Biochemist: How does a nanobody grip a small hydrophobic patch surrounded by charges of both signs? That is the problem at this site on a PRC-barrel domain-containing protein from Bacillota.

The target sequence is: MSMRFTQLQCKEVICVSDGRRLGFVTDVQVEIPSGNVCAIVVPCPARFPGGFGRRDDFIIPWNCIKRIGPDIVLVEAKPDDCRVPRGKPGLPR

The starting nanobody is: EVQLVESGGGLVQPGGSLRLSCAASGRTSSTYMLGWFRQAPGKGRELVASIYIKSNTIYYPDSVEGRFTISRDNAKRMVYLQMNSLRAEDTAVYYCAAFVDLPGGREKDYWGQGTQVTVSS

Computed backbone of the complex, before any changes:
Amino acid sequence: MSMRFTQLQCKEVICVSDGRRLGFVTDVQVEIPSGNVCAIVVPCPARFPGGFGRRDDFIIPWNCIKRIGPDIVLVEAKPDDCRVPRGKPGLPR
Amino acid sequence: EVQLVESGGGLVQPGGSLRLSCAASGRTSSTYMLGWFRQAPGKGRELVASIYIKSNTIYYPDSVEGRFTISRDNAKRMVYLQMNSLRAEDTAVYYCAAFVDLPGGREKDYWGQGTQVTVSS
């Protein structure tokens, strides 16, 4: 089964353990040279009103995905462990 | 603002069945996900079933898939967990949970007090 990336972008990411809504997928990480998708990228909200300060992303390893439904992606992860500065590839798992 | 009361727990033999019920009251209209969790003695709480309300998307972890079924009756404000083919390792306190949107983009989770399920010969 395959899915276009734009279909993935329509889905809300939620942690299964606590119901925390992380937001929507905006990007993926692809492993080179295999071409495998190894992570999904979800923007973190700005820490301060008005968008001041650094922007981070959640980089969630693909193996943390537990279910992909029609409007949702369920993950098992500690979101703060997946947080990285925007534009960085994130930590390897 | 949401109150959850579980019932239906008890002692059952391996291979047996139980149906858990969860009665919800209070302000339930902004619930985006409902779930059943369990906690065995000395272990952390783990998800056993969930429903994402918008699309009615249901998830079960591998340990219970095919044996447990979550359902709901919106008119009665009830959530159910049908547990079949029970095993000793299913012994735990089972909790119903509701995950709710609050004004200002905040989120809150509500939990019942739990119902004991014991699977023993």

Structural biologist: The target's strands offer Ile14, Ile72 and Leu74 alongside Lys66 and Arg67, while its loops carry Val16, Asp18, Arg20, Arg21 and Asp71. Numbering is sequential along each chain, with no antibody scheme. Every structure and outcome here is a computed prediction, not a laboratory measurement. Each candidate is compared with its parent, the best binder so far.

Biochemist: If you mutate the binder's threonine 57 to arginine, what do you anticipate?

Structural biologist: A decline in predicted binding. Thr57, in CDR2, rests on target Ile72, whereas arginine yields no reliable pose. A long, charged side chain probably suits that hydrophobic spot poorly.

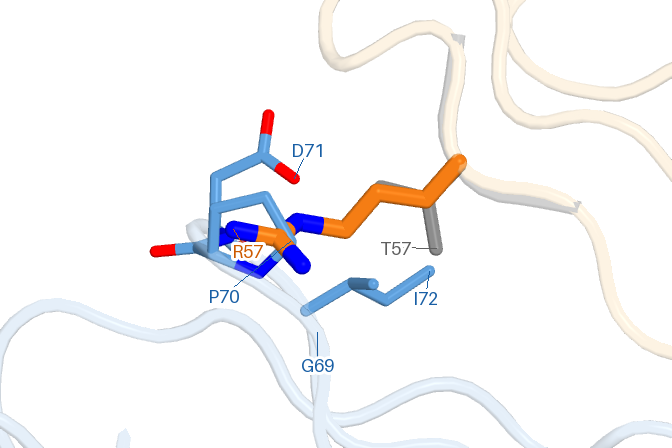
Threonine 57 to arginine on the parent's pose, with the old side chain gray, the new orange, and target Pro70, Asp71 and Ile72 blue. Throughout, dashed lines are the polar contacts of just the one model drawn; the text follows the consensus of the predictions, so the two can differ.

Biochemist: How would threonine 57 to valine, isoleucine 58 to threonine and aspartate 109 to methionine together change the interaction?

Structural biologist: They are predicted to strengthen it, making this the parent. Val57 keeps target Ile72 and adds Arg67 and Pro70. Ile58 only grazes target Arg67, but Thr58 hydrogen-bonds to it through its own backbone. In CDR3, Met109 meets target Asp18, where Asp109 has no steady partner. No single mutation can take the credit.

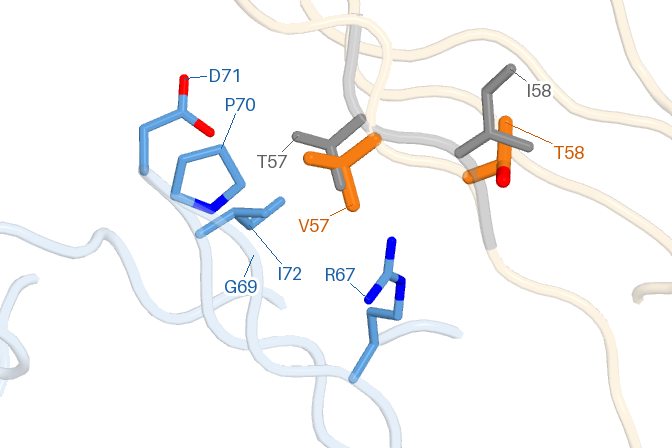
Threonine 57 to valine and isoleucine 58 to threonine, beside target Arg67, Pro70 and Ile72.

Biochemist: Does lysine 54 to tyrosine tend to improve or spoil binding?

Structural biologist: It is predicted to spoil it badly. Lys54 merely brushes target Asp71, yet tyrosine leaves no convincing pose. So light a contact doesn't explain the loss.

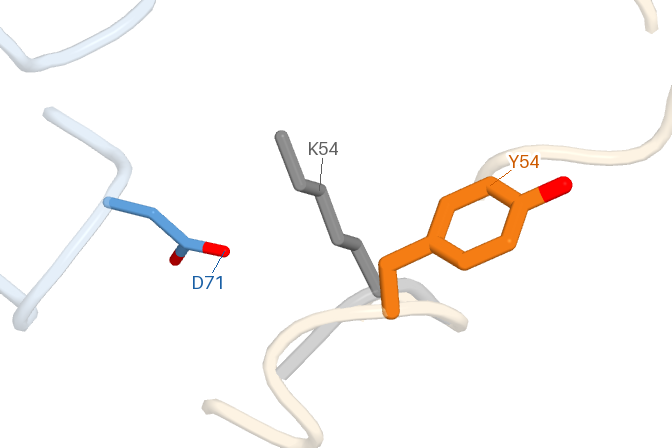
Lysine 54 to tyrosine on the parent's pose, near target Asp71.

Biochemist: What would you expect from tyrosine 59 to arginine?

Structural biologist: A large predicted decline. Tyr59 lies against target Val16, Lys66 and Leu74, and the candidate cannot be placed reliably. Trading the ring for a positive charge beside a lysine is plausibly costly.

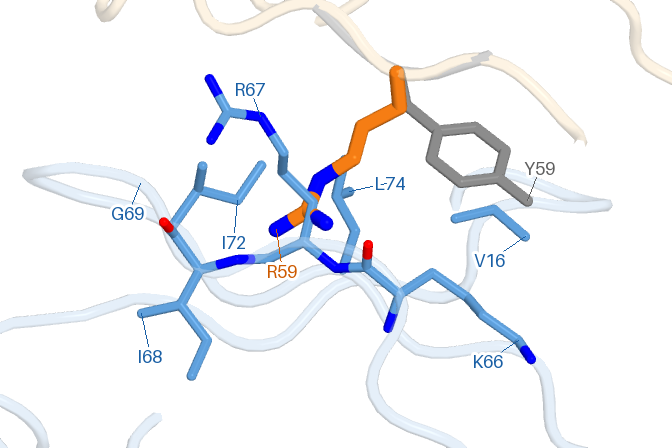
Tyrosine 59 to arginine on the parent's pose, near target Val16, Lys66 and Leu74.

Biochemist: How would tyrosine 59 to valine affect the interaction?

Structural biologist: It would greatly weaken it, by prediction. No dependable pose emerges. Valine is hydrophobic, but presumably too short to span target Val16, Lys66 and Leu74 as the ring does.

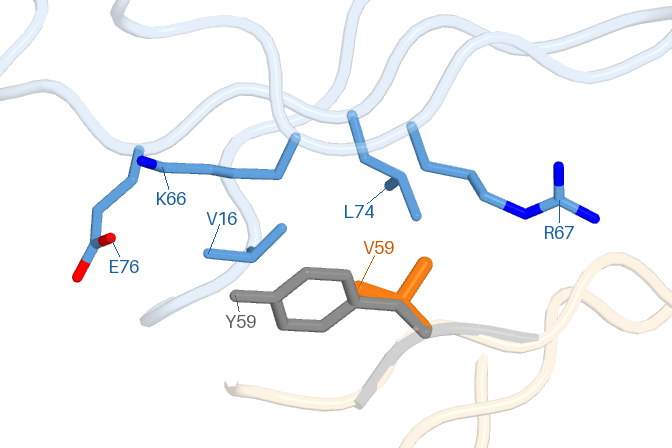
Tyrosine 59 to valine on the parent's pose, facing target Val16, Lys66 and Leu74.

Biochemist: Does serine 55 to leucine help or harm?

Structural biologist: It harms modelled binding severely. Ser55 hydrogen-bonds to target Asp71, which leucine's side chain cannot do. That may be why the binder's placement becomes uncertain.

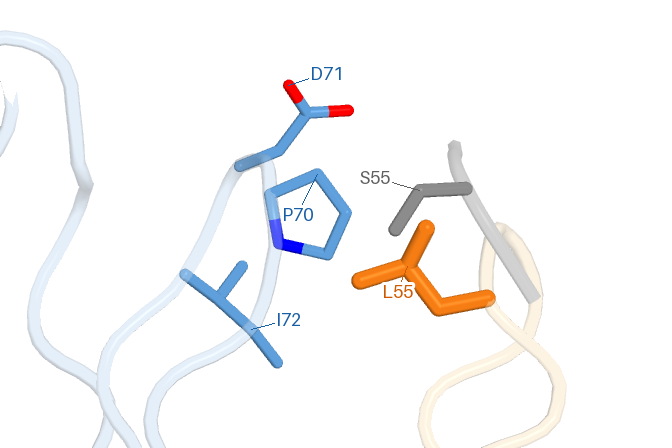
Serine 55 to leucine, beside target Pro70, Asp71 and Ile72.

Biochemist: If you try tyrosine 32 to glutamine, what follows?

Structural biologist: A steep predicted decline. Tyr32, in CDR1, touches target Ile14, Gly19 and Arg21 and hydrogen-bonds to the Gly19 backbone. Glutamine gives no trustworthy pose, suggesting that a flexible polar group cannot replace the ring.

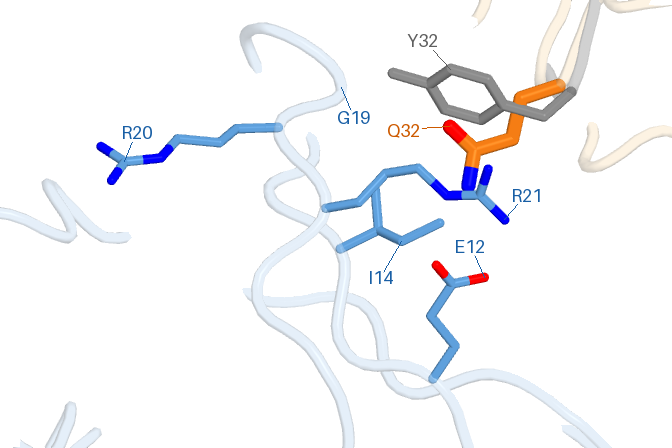
Tyrosine 32 to glutamine on the parent's pose, near target Ile14, Gly19 and Arg21.

Biochemist: How would valine 57 to threonine, threonine 58 to proline and glutamate 107 to arginine change things?

Structural biologist: They would sharply weaken predicted binding. In the parent, Val57 contacts target Arg67, Pro70 and Ile72, Thr58 bonds to target Arg67, and Glu107 bonds to the target's Arg21 backbone. The candidate has no settled pose. Proline lacks a backbone NH and arginine could repel Arg21, but their effects can't be separated.

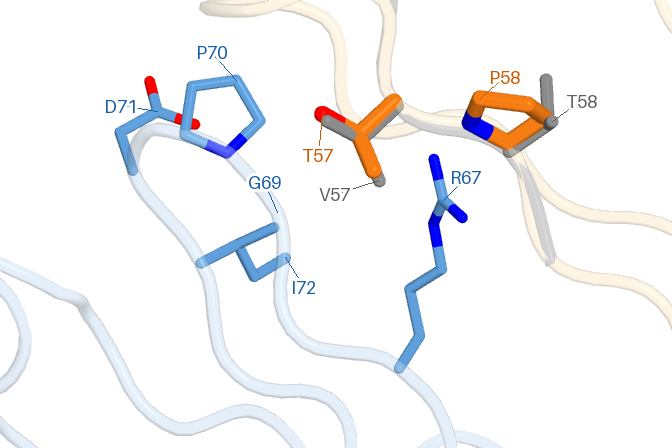
Valine 57 to threonine and threonine 58 to proline, beside target Arg67, Pro70 and Ile72.

Biochemist: Does tyrosine 32 to valine improve binding or spoil it?

Structural biologist: It is expected to spoil it badly. No credible complex appears. Valine probably lacks the reach to cover target Ile14 and Arg21, and it has no hydroxyl for Gly19.

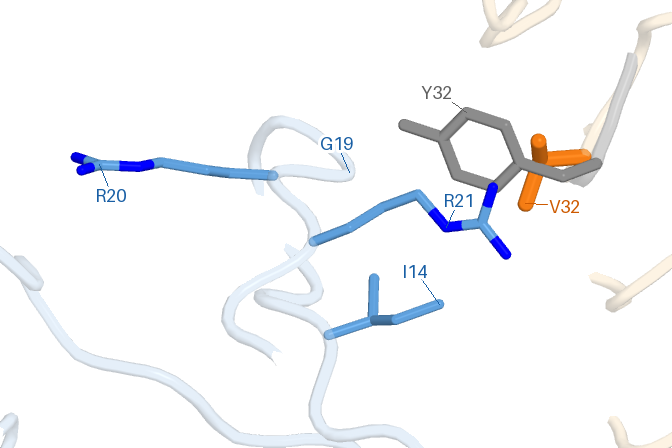
Tyrosine 32 to valine on the parent's pose, facing target Ile14, Gly19 and Arg21.

Biochemist: What do you anticipate for serine 55 to lysine?

Structural biologist: A large drop in computed binding. Lysine might in principle pair with target Asp71, but the pose is unresolved. Serine's short hydrogen bond seems to fit better than an opposite charge on a long arm.

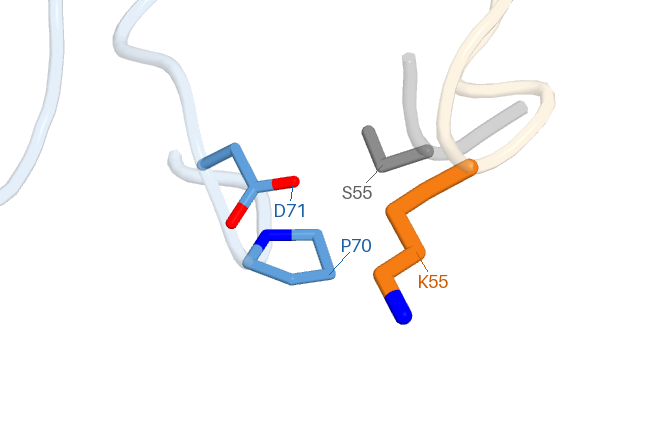
Serine 55 to lysine, beside target Pro70 and Asp71.

Biochemist: How would aspartate 101 to serine alter the interaction?

Structural biologist: It is predicted to strengthen it, and this candidate becomes the parent. Asp101, in CDR3, leans on target Arg21 and forms a salt bridge with it; Ser101 makes a hydrogen bond instead. The contacts alone don't explain the gain, though a neutral hydroxyl may be cheaper to strip of water.

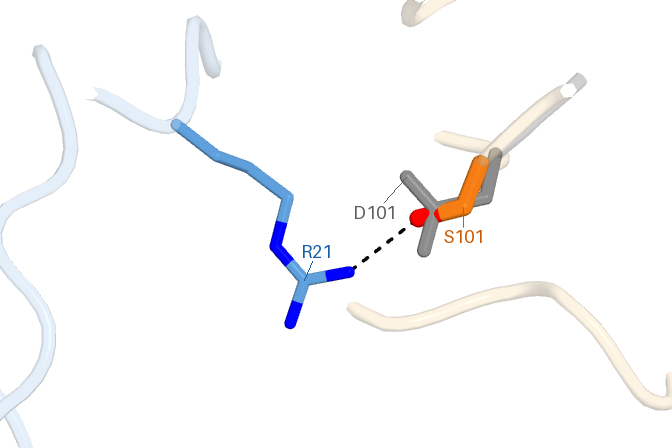
Aspartate 101 to serine, beside target Arg21.

Biochemist: Does serine 101 to tryptophan tend to help or hurt?

Structural biologist: It hurts predicted binding greatly. Tryptophan lies against target Arg21, but the hydrogen bond disappears, and bulk apparently doesn't compensate.

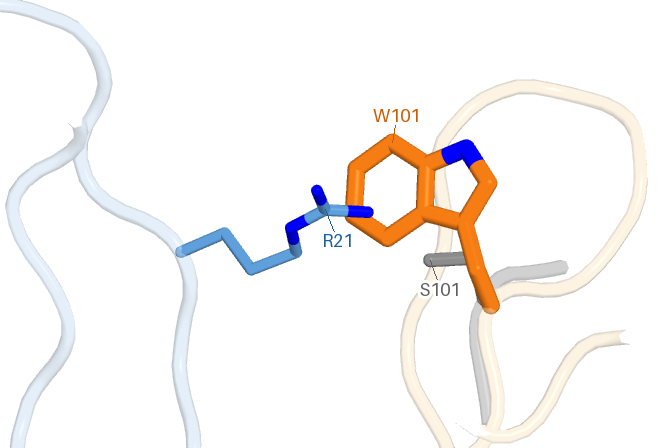
Serine 101 to tryptophan, beside target Arg21.

Biochemist: What outcome would glutamate 107 to tryptophan bring?

Structural biologist: A large predicted decline. Glu107 sits against target Arg20 and Arg21 in this parent, while tryptophan gives no reliable arrangement. An acid likely suits those positive neighbours better.

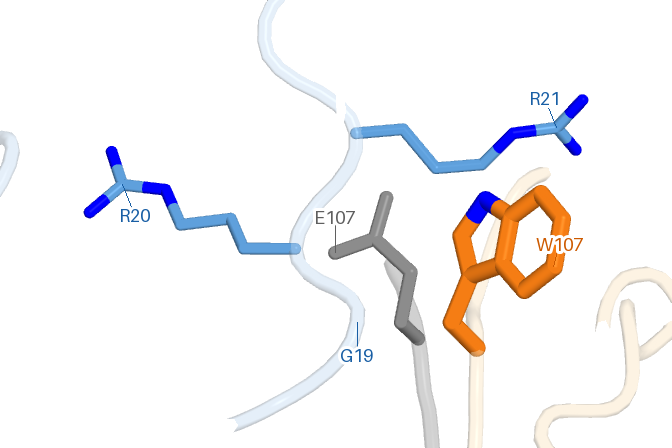
Glutamate 107 to tryptophan on the parent's pose, near target Arg20 and Arg21.

Biochemist: How would tyrosine 32 to leucine, serine 55 to arginine and tyrosine 59 to histidine affect binding?

Structural biologist: They are expected to weaken it greatly. They replace the hydrogen-bond partners of target Gly19 and Asp71, plus the ring over target Val16 and Leu74. No clear pose remains, and the blame can't be apportioned.

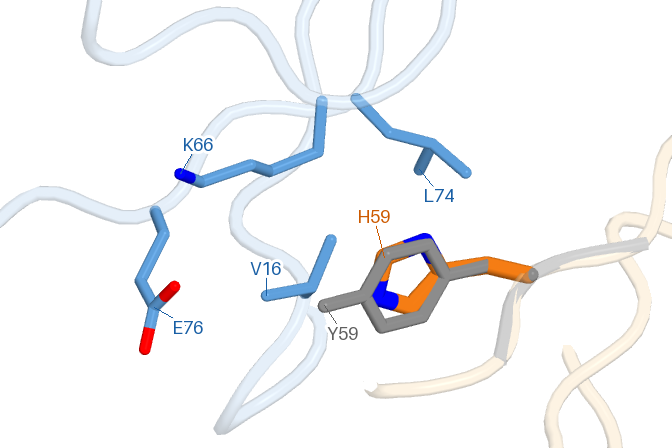
Tyrosine 59 to histidine on the parent's pose, near target Val16, Lys66 and Leu74.

Biochemist: Do tyrosine 52 to isoleucine, serine 55 to tyrosine and tyrosine 59 to phenylalanine improve or spoil it?

Structural biologist: Together they spoil predicted binding, though a pose survives. Ile52 keeps target Ile14 and Ile72 but loses Asp71 and the hydrogen bond to Glu12. Tyr55 bonds to target Glu12 instead of Asp71, so a large residue can fit there, at least in this combination. Phe59 holds target Val16 and Lys66 but loses Leu74. Any of these could contribute.

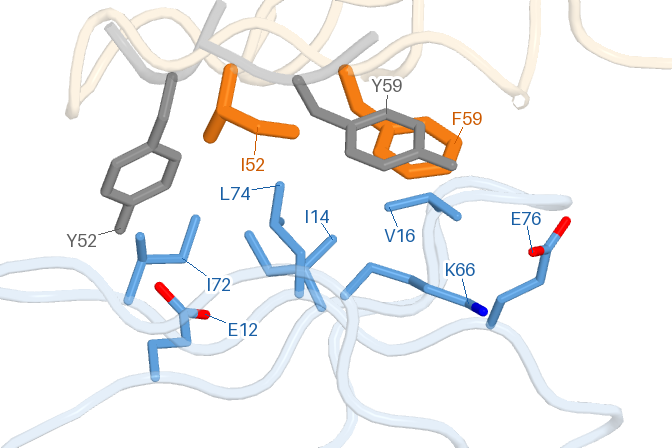
Tyrosine 52 to isoleucine and tyrosine 59 to phenylalanine, near target Glu12, Ile14, Val16 and Leu74.

Biochemist: If you try serine 101 to tyrosine, what do you expect?

Structural biologist: A steep fall in modelled binding. Serine's bond to target Arg21 gives way to an uncertain pose. Tyrosine has a hydroxyl too, so size is the likelier problem, as with tryptophan.

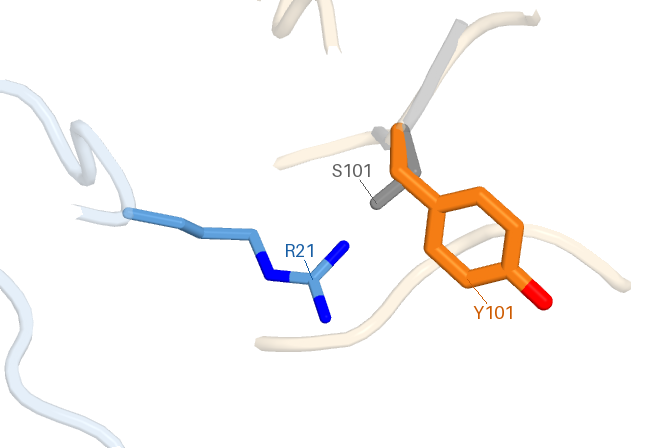
Serine 101 to tyrosine, beside target Arg21.

Biochemist: How would tyrosine 59 to glutamate change the interaction?

Structural biologist: It is predicted to weaken it severely. Despite the nearby target Lys66, the acid yields no convincing complex. Covering target Val16 and Leu74 seems more valuable than matching that charge.

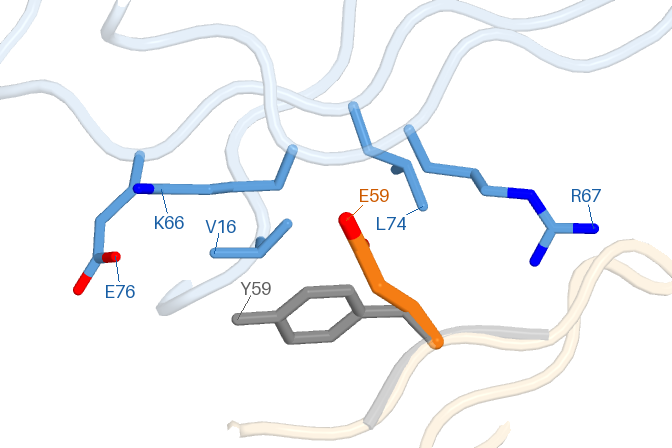
Tyrosine 59 to glutamate on the parent's pose, near target Val16, Lys66 and Leu74.

Biochemist: Does phenylalanine 99 to arginine tend to improve or spoil binding?

Structural biologist: It improves predicted binding and is carried forward. Phe99, in CDR3, rests on target Asp18 and Gly19. Arg99 hydrogen-bonds to the target's Asp18 backbone and lies along Gly19 and Arg20, so a long hydrogen-bond donor appears to suit this loop. Elsewhere, binder Tyr52 gains target Leu74 but loses its bond to Glu12, and binder Tyr32 and Met33 leave target Ile14.

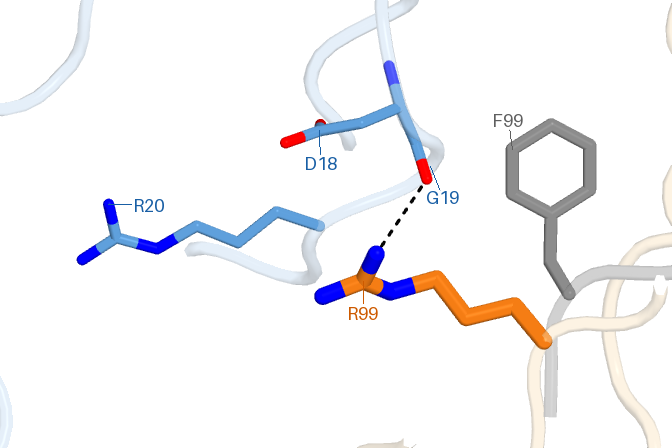
Phenylalanine 99 to arginine, beside target Asp18, Gly19 and Arg20.

Biochemist: What would you anticipate from methionine 33 to arginine?

Structural biologist: A large predicted decline. Met33 only skims target Asp18 and Gly19, yet arginine leaves no dependable pose. Those faint contacts don't account for it.

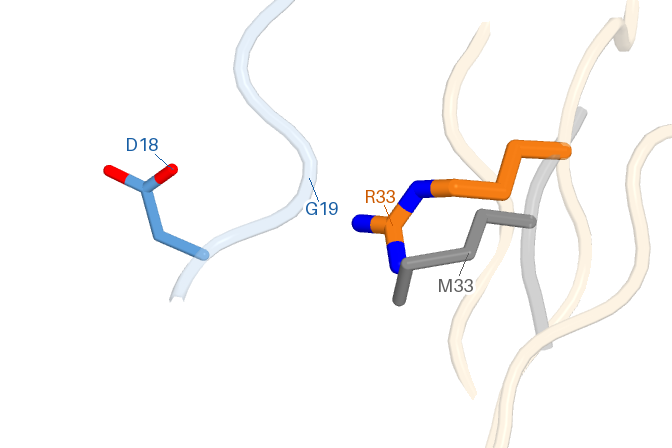
Methionine 33 to arginine, beside target Asp18 and Gly19.

Biochemist: Which design comes out best overall?

Structural biologist: The one combining Val57, Thr58, Arg99, Ser101 and Met109. Its predicted binding is far better than the starting nanobody's, and its interface is modelled with confidence.

Its sequence is: EVQLVESGGGLVQPGGSLRLSCAASGRTSSTYMLGWFRQAPGKGRELVASIYIKSNVTYYPDSVEGRFTISRDNAKRMVYLQMNSLRAEDTAVYYCAARVSLPGGREKMYWGQGTQVTVSS

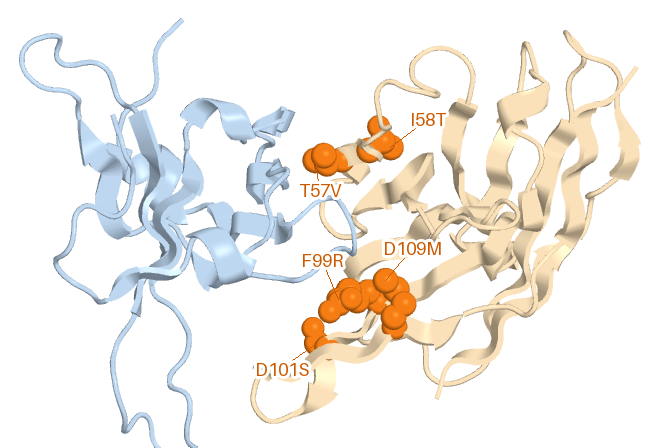
The whole final complex, with the target pale blue, the binder pale orange and side chains that differ from the start as orange spheres.

Biochemist: So what does this target want from a binder?

Structural biologist: The predictions favor aromatic cover for the hydrophobic patch: binder Tyr52 over target Ile14, Ile72 and Leu74, and binder Tyr59 over target Val16, Lys66 and Leu74. Around it, they favor hydrogen bonds to the target's backbone, from Tyr32 to Gly19, Arg99 to Asp18 and Glu107 to Arg21. Small hydroxyl side chains suit binder positions 55 and 101, facing target Asp71 and Arg21 respectively. The binder's Val57, Thr58 and Met109 are supported only as a group.

They disfavor replacing the binder's Tyr32 or Tyr59 with small or flexible polar residues, putting large rings at 54, 101 or 107, leucine or lysine at 55, or arginine at 33 or 57. A nearby opposite charge is a poor guide by itself: the preferred side chain is one whose size and hydrogen bonding fit the spot.